# Reading an antibody interface with a Bauldia SH3 domain-containing protein

The target, an SH3 domain-containing protein from Bauldia, possibly a single domain of it: MIRSATIAALMVAGLAVPALADQTRTAVTDGLFVNIRSGPGMKYEPICLAWPNVRFEVETCDGNWCLAHYLQSEGWMSRKHIVFQD

The starting antibody Fv: VH: QVQLVQSGAEVKKPGASVKVSCRASGYTFTDYSISWVRQAPGQGLEWMGWINLESGDADYSQKLQGRVTMTTDTSTNTVYMELRTLQSDDTAVYYCARGDTRRRKGQGFGPFDVWGQGTTVTVSS VL: DVVMTQSPLSLPVTLGQPASISCRSSQSLLDDDVGTGLNWFQQGPGQSPRRLIYKVSNRDSGVPDRFSGSGSGTDFTLKISRVEAEDVGVYYCMQMLHSPLTFGGGTKVEIK

In silico complex, binder last:
């Protein structure tokens, strides 16, 4: 899986803000299998498939696409296919 | 060669538990998930649940929630399925099957591409 | 739960003739992100199931091209263009879009 948005979210602004627990949100896949993609959009290739009802952390969302940390990897998931647990 | 090899047949009394093993070989164990599917005599296939081998998270069918537990031993590449409080209608052949949770060269994602040989569990009084 | 309904339940076929198996889901299996998670399995007598087709129409490696899958939404079909003796067994469709994963009731193919 590809880690693309973490670099842009954390370091680009010239502020080295440590990752804090309140910067991520817990979510689950909404009873469906969900592609984890290399970028935020249908044009980006799927790199992994999340099974239904699995738990993961969301770092940020770009419109309808959220950067998720799943297992050892990260990638983009469609917001319509996930449910936040906060 | 990719294989799933299951433990041998079991005969149990109602109320007992059974623990079936499924040993994987020929591939990277934690790159896949394992599902368990059972088949009562003369009946179709029933999905019981799955376990993610990388995280250890499991999801069970609602019908079996509270009676089934799936665990792993990564040192032996083995998945265990334990079914408790057995009844006669739990008599079945129990299969493990792997599911692809990662992209592979030239392959799409797909469930249950490899199956174990099955384990017959008979529950009789 | 998504109910998968197969027809016919029993399909006697003359060797060399076509066979067609229907599978209908109680809700659409179409998804714009992951596609259609409809799969077909074959279980020969006394054997473990084996996957034939995944995502509606993709044949697994080693599956003869006489097997083909088609359909969308709620209606799916597995076709065998010319049935051979080795094709006897029970065929199952399965949806993988919604948890719990659910199988059709099976279609027994046998030579008459």
């Amino acid at each position: 899986m590809i880690r693309s948005a973490t670099i842009a979210a954390l370091m680009v602004a010239g502020l080295a803000v440590p990752a804090l627990a309140d910067q991520t949100r817990t979510a689950v896949t909404d009873g469906l299998f969900v592609n984890i993609r290399s970028g935020p959009g249908m044009k980006y290739e799927p790199i992994c498939l999340a099974w239904p009802n699995v738990r993961f952390e969301v770092e940020t969302c770009d419109g309808n696409w959220c950067l998720a940390h799943y297992l050892q990897s990260e990638g983009w998931m469609s917001r319509k296919h996930i449910v936040f647990q906060d | 060669q990719v294989q799933l090899v299951q433990s041998g047949a079991e005969v149990k009394k109602p109320g007992a538990s059974v623990k079936v093993s499924c040993r994987a070989s020929g591939y990277t164990f934690t790159d896949y998930s394992i599902s368990w599917v059972r088949q009562a005599p003369g009946q179709g296939l029933e999905w019981m649940g799955w376990i993610n081998l990388e995280s250890g998270d499991a999801d069970y069918s609602q019908k079996l929630q509270g009676r089934v537990t799936m665990t792993t031993d990564t040192s032996t590449n083995t998945v265990y399925m334990e079914l408790r409080t057995l009844q006669s209608d739990d008599t079945a052949v129990y299969y493990c099957a792997r599911g692809d949770t990662r992209r592979r060269k030239g392959q799409g994602f797909g469930p249950f591409d490899v199956w174990g040989q099955g384990t017959t569990v008979t529950v009789s009084s | 739960d998504v109910v998968m309904t197969q027809s016919p339940l029993s399909l006697p076929v003359t060797l060399g003739q076509p066979a067609s198996i229907s599978c209908r889901s109680s809700q659409s299996l179409l998804d714009d992100d992951v596609g259609t998670g409809l799969n077909w399995f074959q279980q020969g007598p006394g054997q473990s199931p084996r996957r034939l087709i995944y995502k509606v129409s993709n044949r697994d490696s080693g599956v003869p091209d006489r097997f083909s899958g088609s359909g969308s939404g709620t209606d799916f079909t597995l076709k065998i263009s010319r049935v051979e003796a080795e094709d006897v067994g029970v065929y199952y469709c399965m949806q993988m879009l919604h948890s719990p994963l659910t199988f059709g009731g099976g279609t027994k193919v046998e030579i008459k």

Binder residues carry the prefix H: (heavy) or L: (light) and are numbered sequentially along each chain; target residues have no prefix. Initially, the heavy chain meets Ile47, Leu49, Trp51 and Leu71, while the light chain covers Gly31 through Asn35 and reaches the basic Arg37 and Lys80.

All structures and outcomes here are computational predictions, not measurements. Each variant is built on, and compared with, the best design so far, called the incumbent.

## H:Leu53Pro, H:Thr101Lys and H:Arg102Tyr

Q: H:Leu53 has no steady contact, H:Thr101 rests on Trp51, and H:Arg102 grazes Cys48. Is this variant predicted to at least match the starting design?

A: Yes, it far surpasses it and becomes the incumbent. H:Tyr102 packs against Trp51 and Leu71 and pairs backbones with Leu49, while H:Pro53 and H:Lys101 make no steady contact. An aromatic ring plausibly suits this nonpolar patch, though no substitution is tested alone.

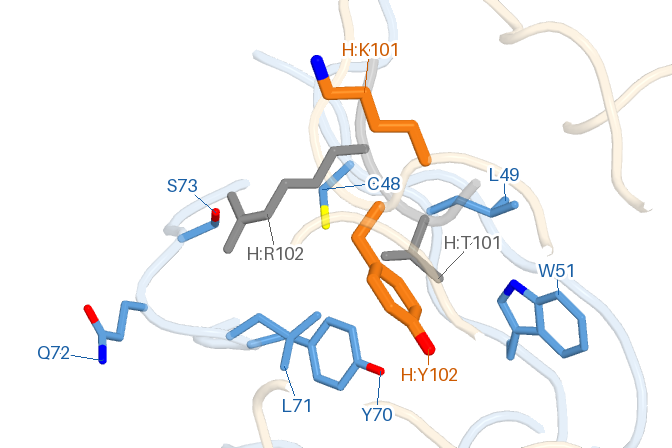
H:Arg102Tyr and H:Thr101Lys near Leu49, Trp51 and Leu71, with old side chains gray, new ones orange and target residues blue. In every panel, a dashed line is a polar contact in that particular model; the text counts only contacts that most of the models share.

## H:Tyr102His, L:Leu97Phe and L:Leu101Ser

Q: H:Tyr102 lies against Trp51 and Leu71, L:Leu97 pairs backbones with Phe33, and L:Leu101 packs on Phe33. Do these substitutions help, hurt or leave predicted binding unchanged?

A: They hurt. H:His102 loses Trp51, L:Phe97 trades its backbone bond for contact with Leu32, and L:Ser101 hardly reaches Phe33. Thinner cover over two target aromatics may explain it.

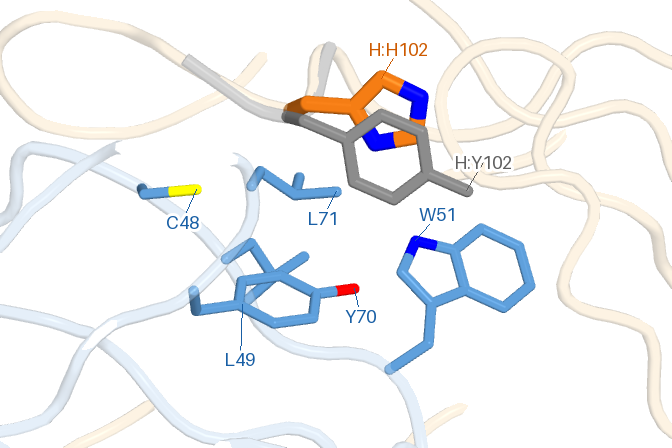
H:Tyr102His near Leu49, Trp51 and Leu71.

## H:Glu54Gln

Q: H:Glu54 leans on Leu71. In the model, does glutamine tighten or loosen the complex?

A: It loosens it greatly. H:Gln54 still touches Leu71, although H:Arg103 no longer packs there. The charge may matter, but the contacts do not explain so large a drop.

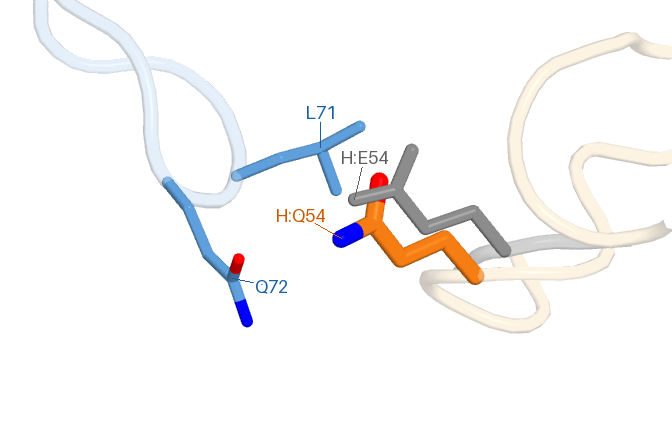
H:Glu54Gln beside Leu71 and Gln72.

## H:Ser33Trp, H:Ser35Ala and H:Pro111Ala

Q: H:Ser33 packs against Trp51, which H:Ser35 and H:Pro111 only brush. Is this variant predicted to equal the incumbent?

A: No, it falls short. H:Trp33 touches Trp51, neither alanine makes steady contact, and H:Tyr102 loses Leu49 and Leu71. The bulky indole may displace neighboring loops.

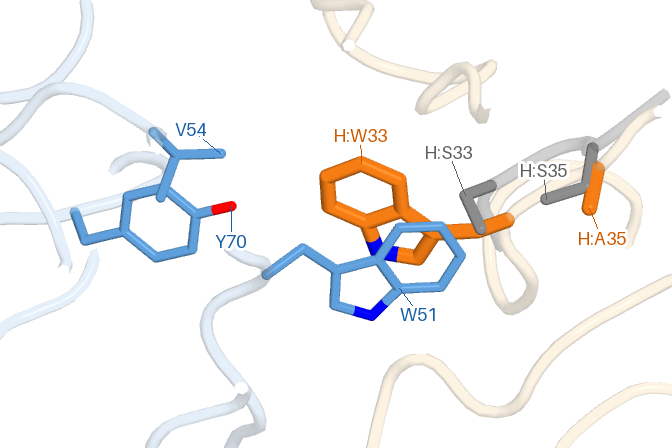
H:Ser33Trp and H:Ser35Ala near Trp51, Val54 and Tyr70.

## H:Trp50Ile, L:Leu97Tyr and L:Ser99Thr

Q: H:Trp50 spans Trp51 and Val54; L:Leu97 and L:Ser99 pair backbones with Phe33 and Gly31, respectively. Is the predicted effect helpful, harmful or neutral?

A: Harmful. The smaller H:Ile50 misses Val54, and both light-chain backbone bonds disappear. Any of these losses could contribute.

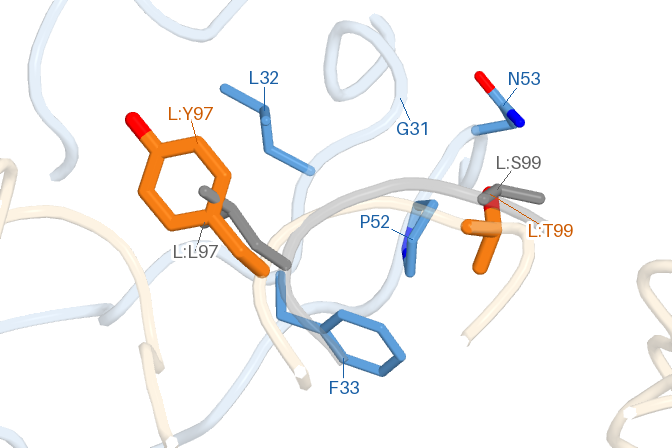
L:Ser99Thr and L:Leu97Tyr near Gly31, Leu32, Phe33 and Pro52.

## H:Asp100Tyr

Q: H:Asp100 sits against Leu49. Does tyrosine tighten or loosen the modelled complex?

A: It loosens it. The ring adds contact with Phe33, but H:Tyr102 loses its bond to Leu49 and H:Arg103 leaves Leu71. The extra packing apparently comes at the expense of the loop's fit.

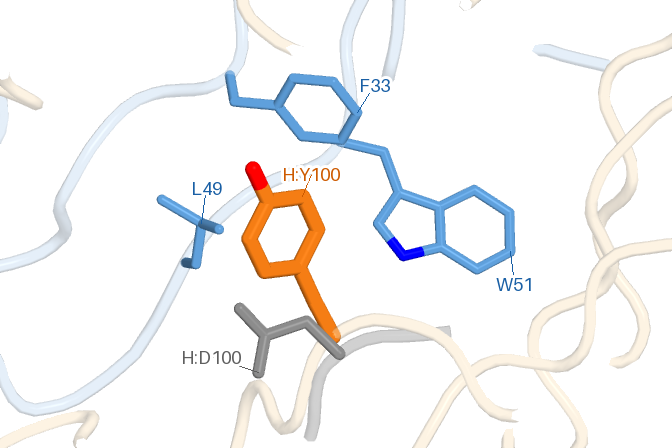
H:Asp100Tyr near Phe33, Leu49 and Trp51.

## H:Asp100Lys

Q: With lysine replacing that same aspartate against Leu49, is the variant predicted to keep up with the incumbent?

A: No, it falls far short, and the model cannot place the binder reliably. A short acidic side chain may stabilize this loop, already rich in arginine and lysine.

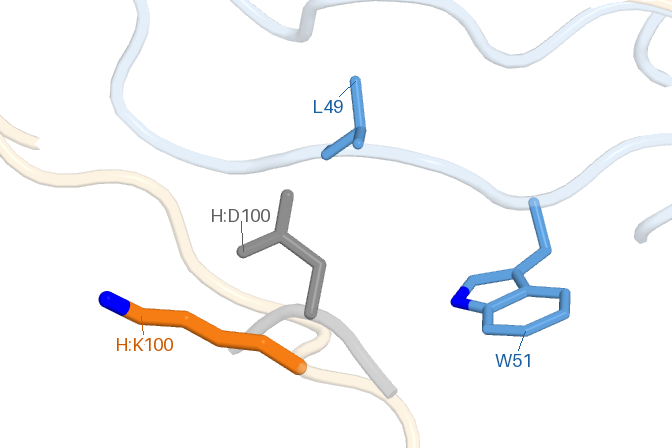
H:Asp100Lys near Leu49 and Trp51.

## H:Arg104Lys

Q: H:Arg104 pairs backbones with Ile47 and packs against Leu49. Does lysine help, hurt or make no predicted difference?

A: It hurts. The backbone bond survives, but the Leu49 contact goes. Since the charge is unchanged, arginine's reach and flat guanidinium group probably matter.

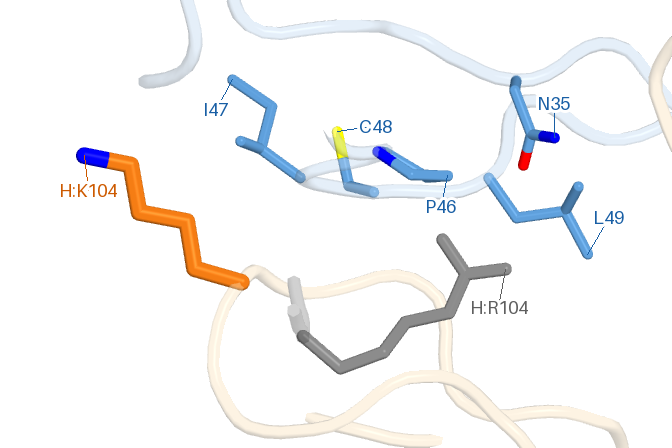
H:Arg104Lys near Ile47 and Leu49.

## L:Asp33Asn

Q: L:Asp33 forms a salt bridge with Arg37, hydrogen-bonds to Asn35 and Arg37, and touches Met42. Is the modelled complex tighter or looser with asparagine?

A: Far looser, with no trustworthy binding arrangement. Asparagine keeps the size but removes the charge, suggesting that the salt bridge anchors this loop.

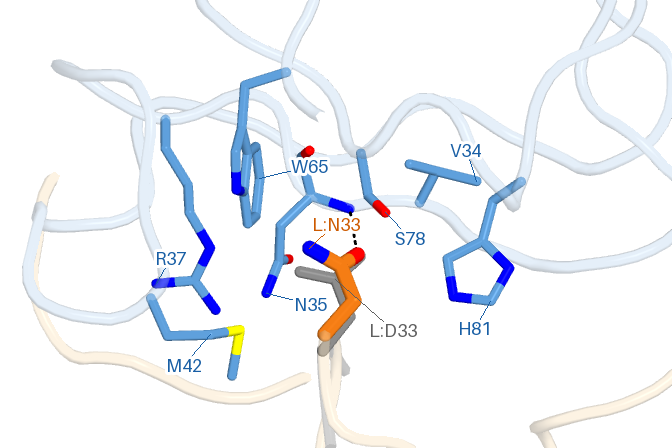
L:Asp33Asn near Asn35, Arg37 and Met42.

## L:His98Arg

Q: L:His98 only skims Gly31 and Leu32. Is the arginine variant predicted to be at least as good as the incumbent?

A: Yes, it is better and takes over. L:Arg98 packs against Leu32, as L:Leu97 now does too. The long, flexible side chain may settle more easily along this target loop.

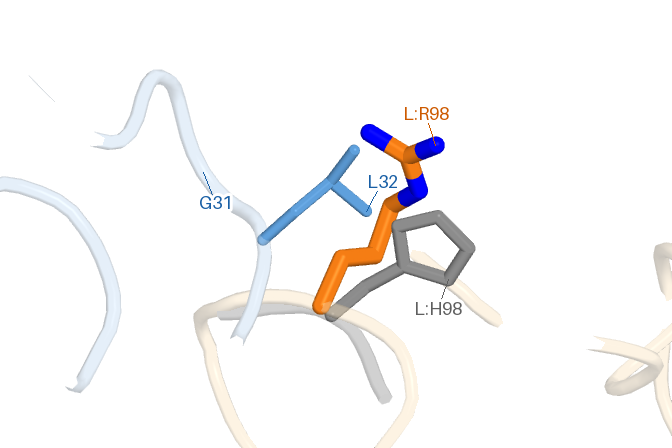
L:His98Arg beside Gly31 and Leu32.

## H:Asp100Thr, L:Leu97Tyr and L:Ser99Asp

Q: H:Asp100 contacts Leu49, L:Leu97 contacts Leu32, and L:Ser99 meets Gly31 and Pro52. How does the prediction rate this trio: helpful, harmful or neutral?

A: Very harmful. H:Thr100 and L:Asp99 add hydrogen bonds to Trp51 and Asn53, respectively, but the heavy chain loses backbone bonds with Pro46 and Ile47. This fits a need for H:Asp100, without isolating it.

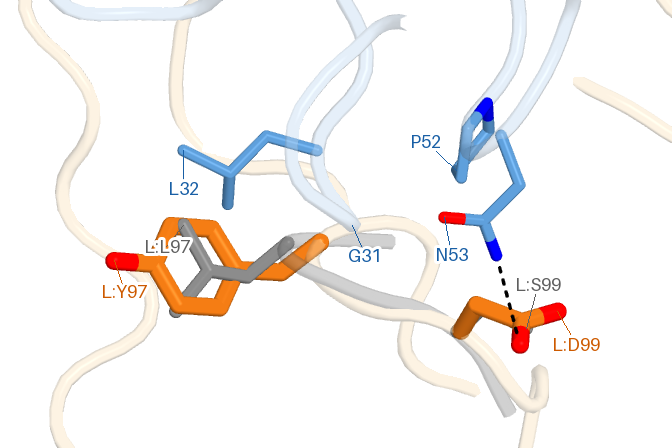
L:Ser99Asp and L:Leu97Tyr near Gly31, Leu32, Pro52 and Asn53.

## H:Ser33Ile

Q: H:Ser33 now makes only glancing contact with Trp51. Does isoleucine tighten or loosen the modelled complex?

A: It tightens it, giving a new incumbent. H:Ile33 packs against Trp51, H:Trp50 and H:Asp100 gain hydrogen bonds to Pro52 and Trp51, and the Leu49 backbone bond passes from H:Tyr102 to H:Lys101. A medium-sized nonpolar side chain seems to fill space that tryptophan may have crowded.

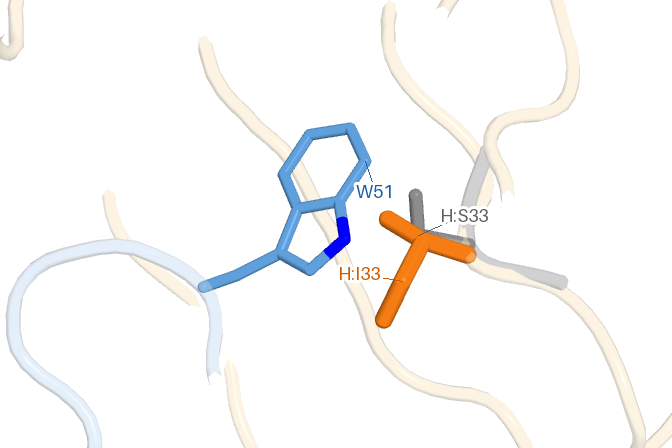
H:Ser33Ile beside Trp51.

## H:Tyr102Trp, H:Phe109Ser and L:Arg98Lys

Q: H:Tyr102 rests on Cys48, H:Phe109 covers Pro46, Cys48 and Leu49, and L:Arg98 lies on Leu32. Is this variant predicted to hold its own?

A: No, it trails badly. L:Lys98 keeps Leu32, but H:Trp102 scarcely reaches the target, H:Ser109 has no steady contact, and backbone bonds with Ile47 and Leu49 vanish. Losing aromatic packing along this strand is a plausible cause.

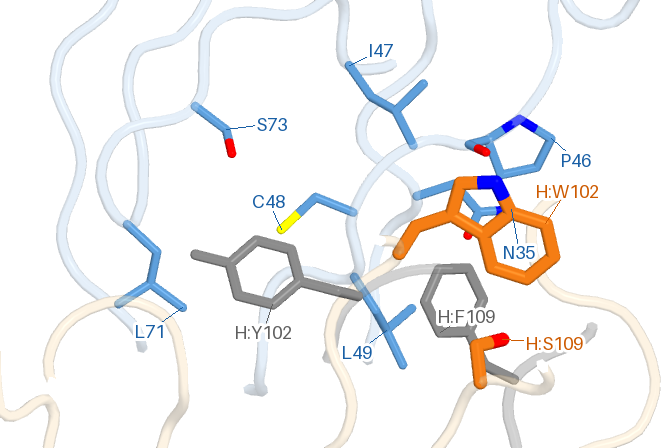
H:Tyr102Trp and H:Phe109Ser near Pro46, Ile47, Cys48 and Leu49.

## L:Leu97Lys

Q: L:Leu97 now just brushes Gly31, Leu32 and Phe33. Is lysine predicted to help, hurt or be neutral?

A: It is about neutral, so leucine stays. Lysine makes the same faint contacts, suggesting this side chain contributes little.

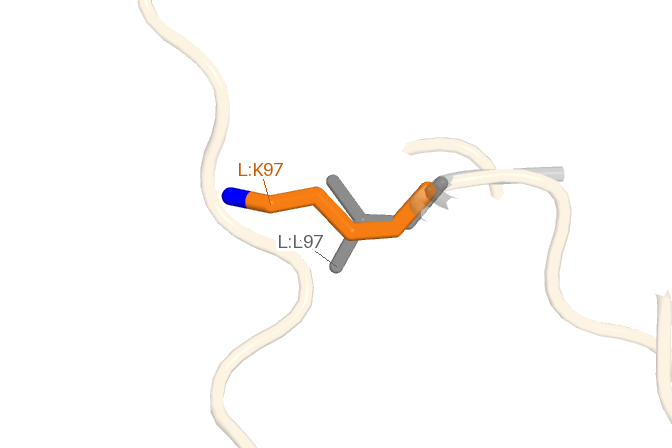
L:Leu97Lys, with no target residue near enough to draw.

## L:Asp32Gly

Q: L:Asp32 forms a salt bridge with Lys80 and a hydrogen bond with His81. Does glycine tighten or loosen the computed complex?

A: It loosens it. Both interactions disappear, as does the bond from L:Asp31 to His81. Glycine offers this helix no charged partner and may make the binder loop floppier.

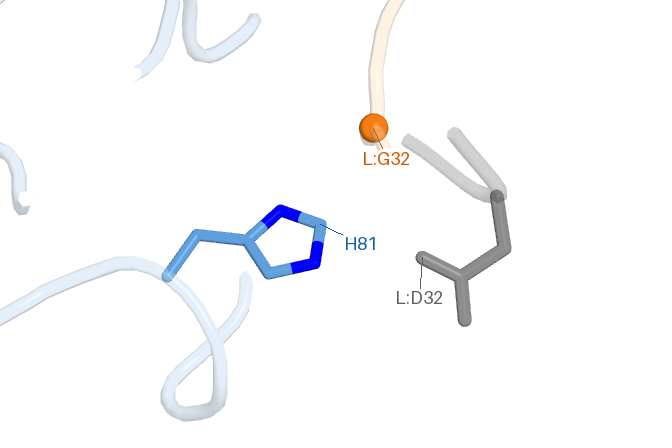
L:Asp32Gly near His81, with the old binder overlaid on the new pose.

## H:Gly99Ser, L:Val34Thr and L:Ser99Gly

Q: H:Gly99 grazes Trp51, L:Val34 packs against Phe33 and Val34, and L:Ser99 meets Gly31 and Pro52. Does this variant reach the incumbent's predicted level?

A: Yes, it roughly matches it, but is not carried forward. Packing around Trp51 grows, while L:Thr34 and L:Gly99 pack less. The gains and losses may cancel.

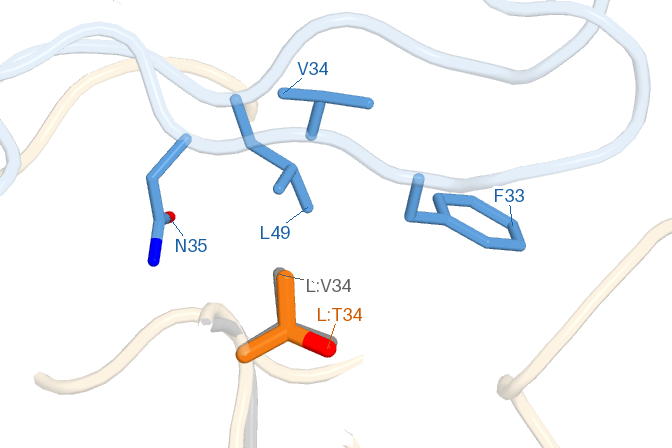
L:Val34Thr near Phe33, Val34, Asn35 and Leu49.

## H:Asp57Glu

Q: H:Asp57 has no steady target contact. Is glutamate a predicted help, a hindrance or neither?

A: Neither, and aspartate stays. The longer side chain reaches Val54 and hydrogen-bonds to Tyr70, perhaps gaining only enough to repay the cost of ordering it.

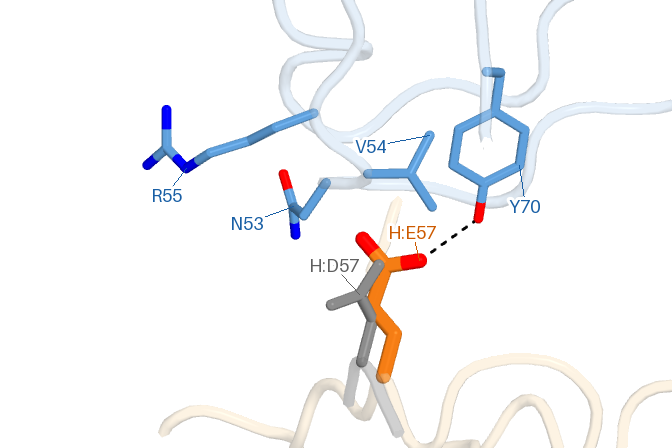
H:Asp57Glu near Val54 and Tyr70.

## L:Arg98Phe

Q: L:Arg98 lies along Leu32. In the model, does phenylalanine tighten or loosen the complex?

A: It loosens it. The ring still packs against Leu32, while hydrogen bonds elsewhere are both gained and lost. Arginine's charge or flexibility may count, but the contacts give no clear reason.

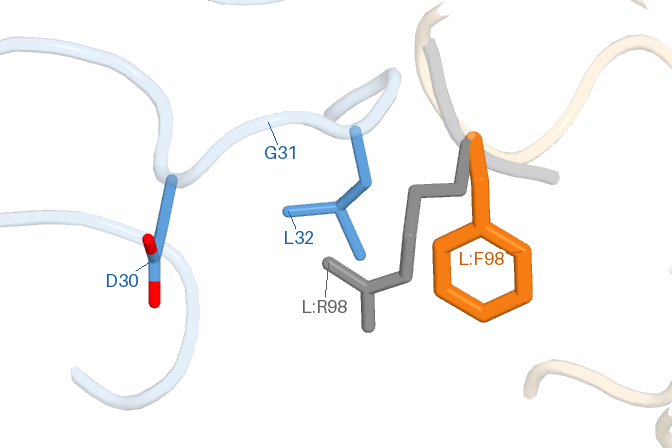
L:Arg98Phe near Asp30, Gly31 and Leu32.

## What this target wants from a binder

The best design carries H:Ser33Ile, H:Leu53Pro, H:Thr101Lys, H:Arg102Tyr and L:His98Arg, and is predicted to bind far better than the start: VH: QVQLVQSGAEVKKPGASVKVSCRASGYTFTDYIISWVRQAPGQGLEWMGWINPESGDADYSQKLQGRVTMTTDTSTNTVYMELRTLQSDDTAVYYCARGDKYRRKGQGFGPFDVWGQGTTVTVSS VL: DVVMTQSPLSLPVTLGQPASISCRSSQSLLDDDVGTGLNWFQQGPGQSPRRLIYKVSNRDSGVPDRFSGSGSGTDFTLKISRVEAEDVGVYYCMQMLRSPLTFGGGTKVEIK

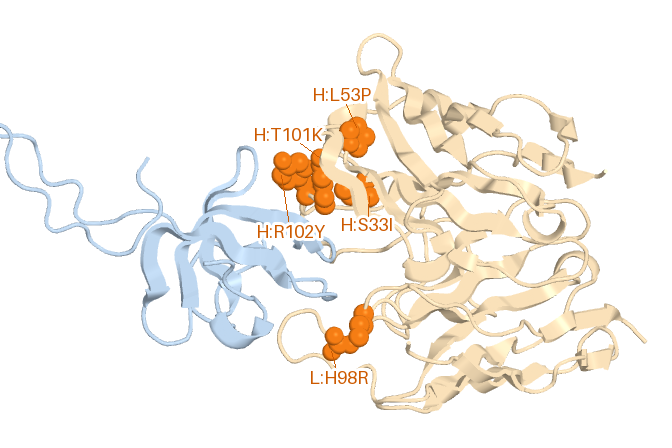
The final complex, with the target pale blue, the binder pale orange and side chains differing from the start as orange spheres.

The predictions favor acidic side chains facing the target's basic residues: L:Asp33 at Arg37 above all, then L:Asp32 at Lys80 and His81. They also favor keeping H:Glu54, H:Asp100 and H:Arg104, for less certain reasons.

Around Trp51, they favor medium-sized H:Ile33, and near Leu32, L:Arg98. With evidence only from combined substitutions, they also support aromatic H:Trp50 on Trp51 and Val54, H:Tyr102 and H:Phe109 along Pro46 to Leu49, and nonpolar L:Leu101 on Phe33.

The changes to avoid, according to the predictions, are removing those acidic charges, shrinking the aromatics and disturbing the backbone pairing of the heavy chain's third loop with Ile47 and Leu49. An added contact does not by itself improve predicted binding.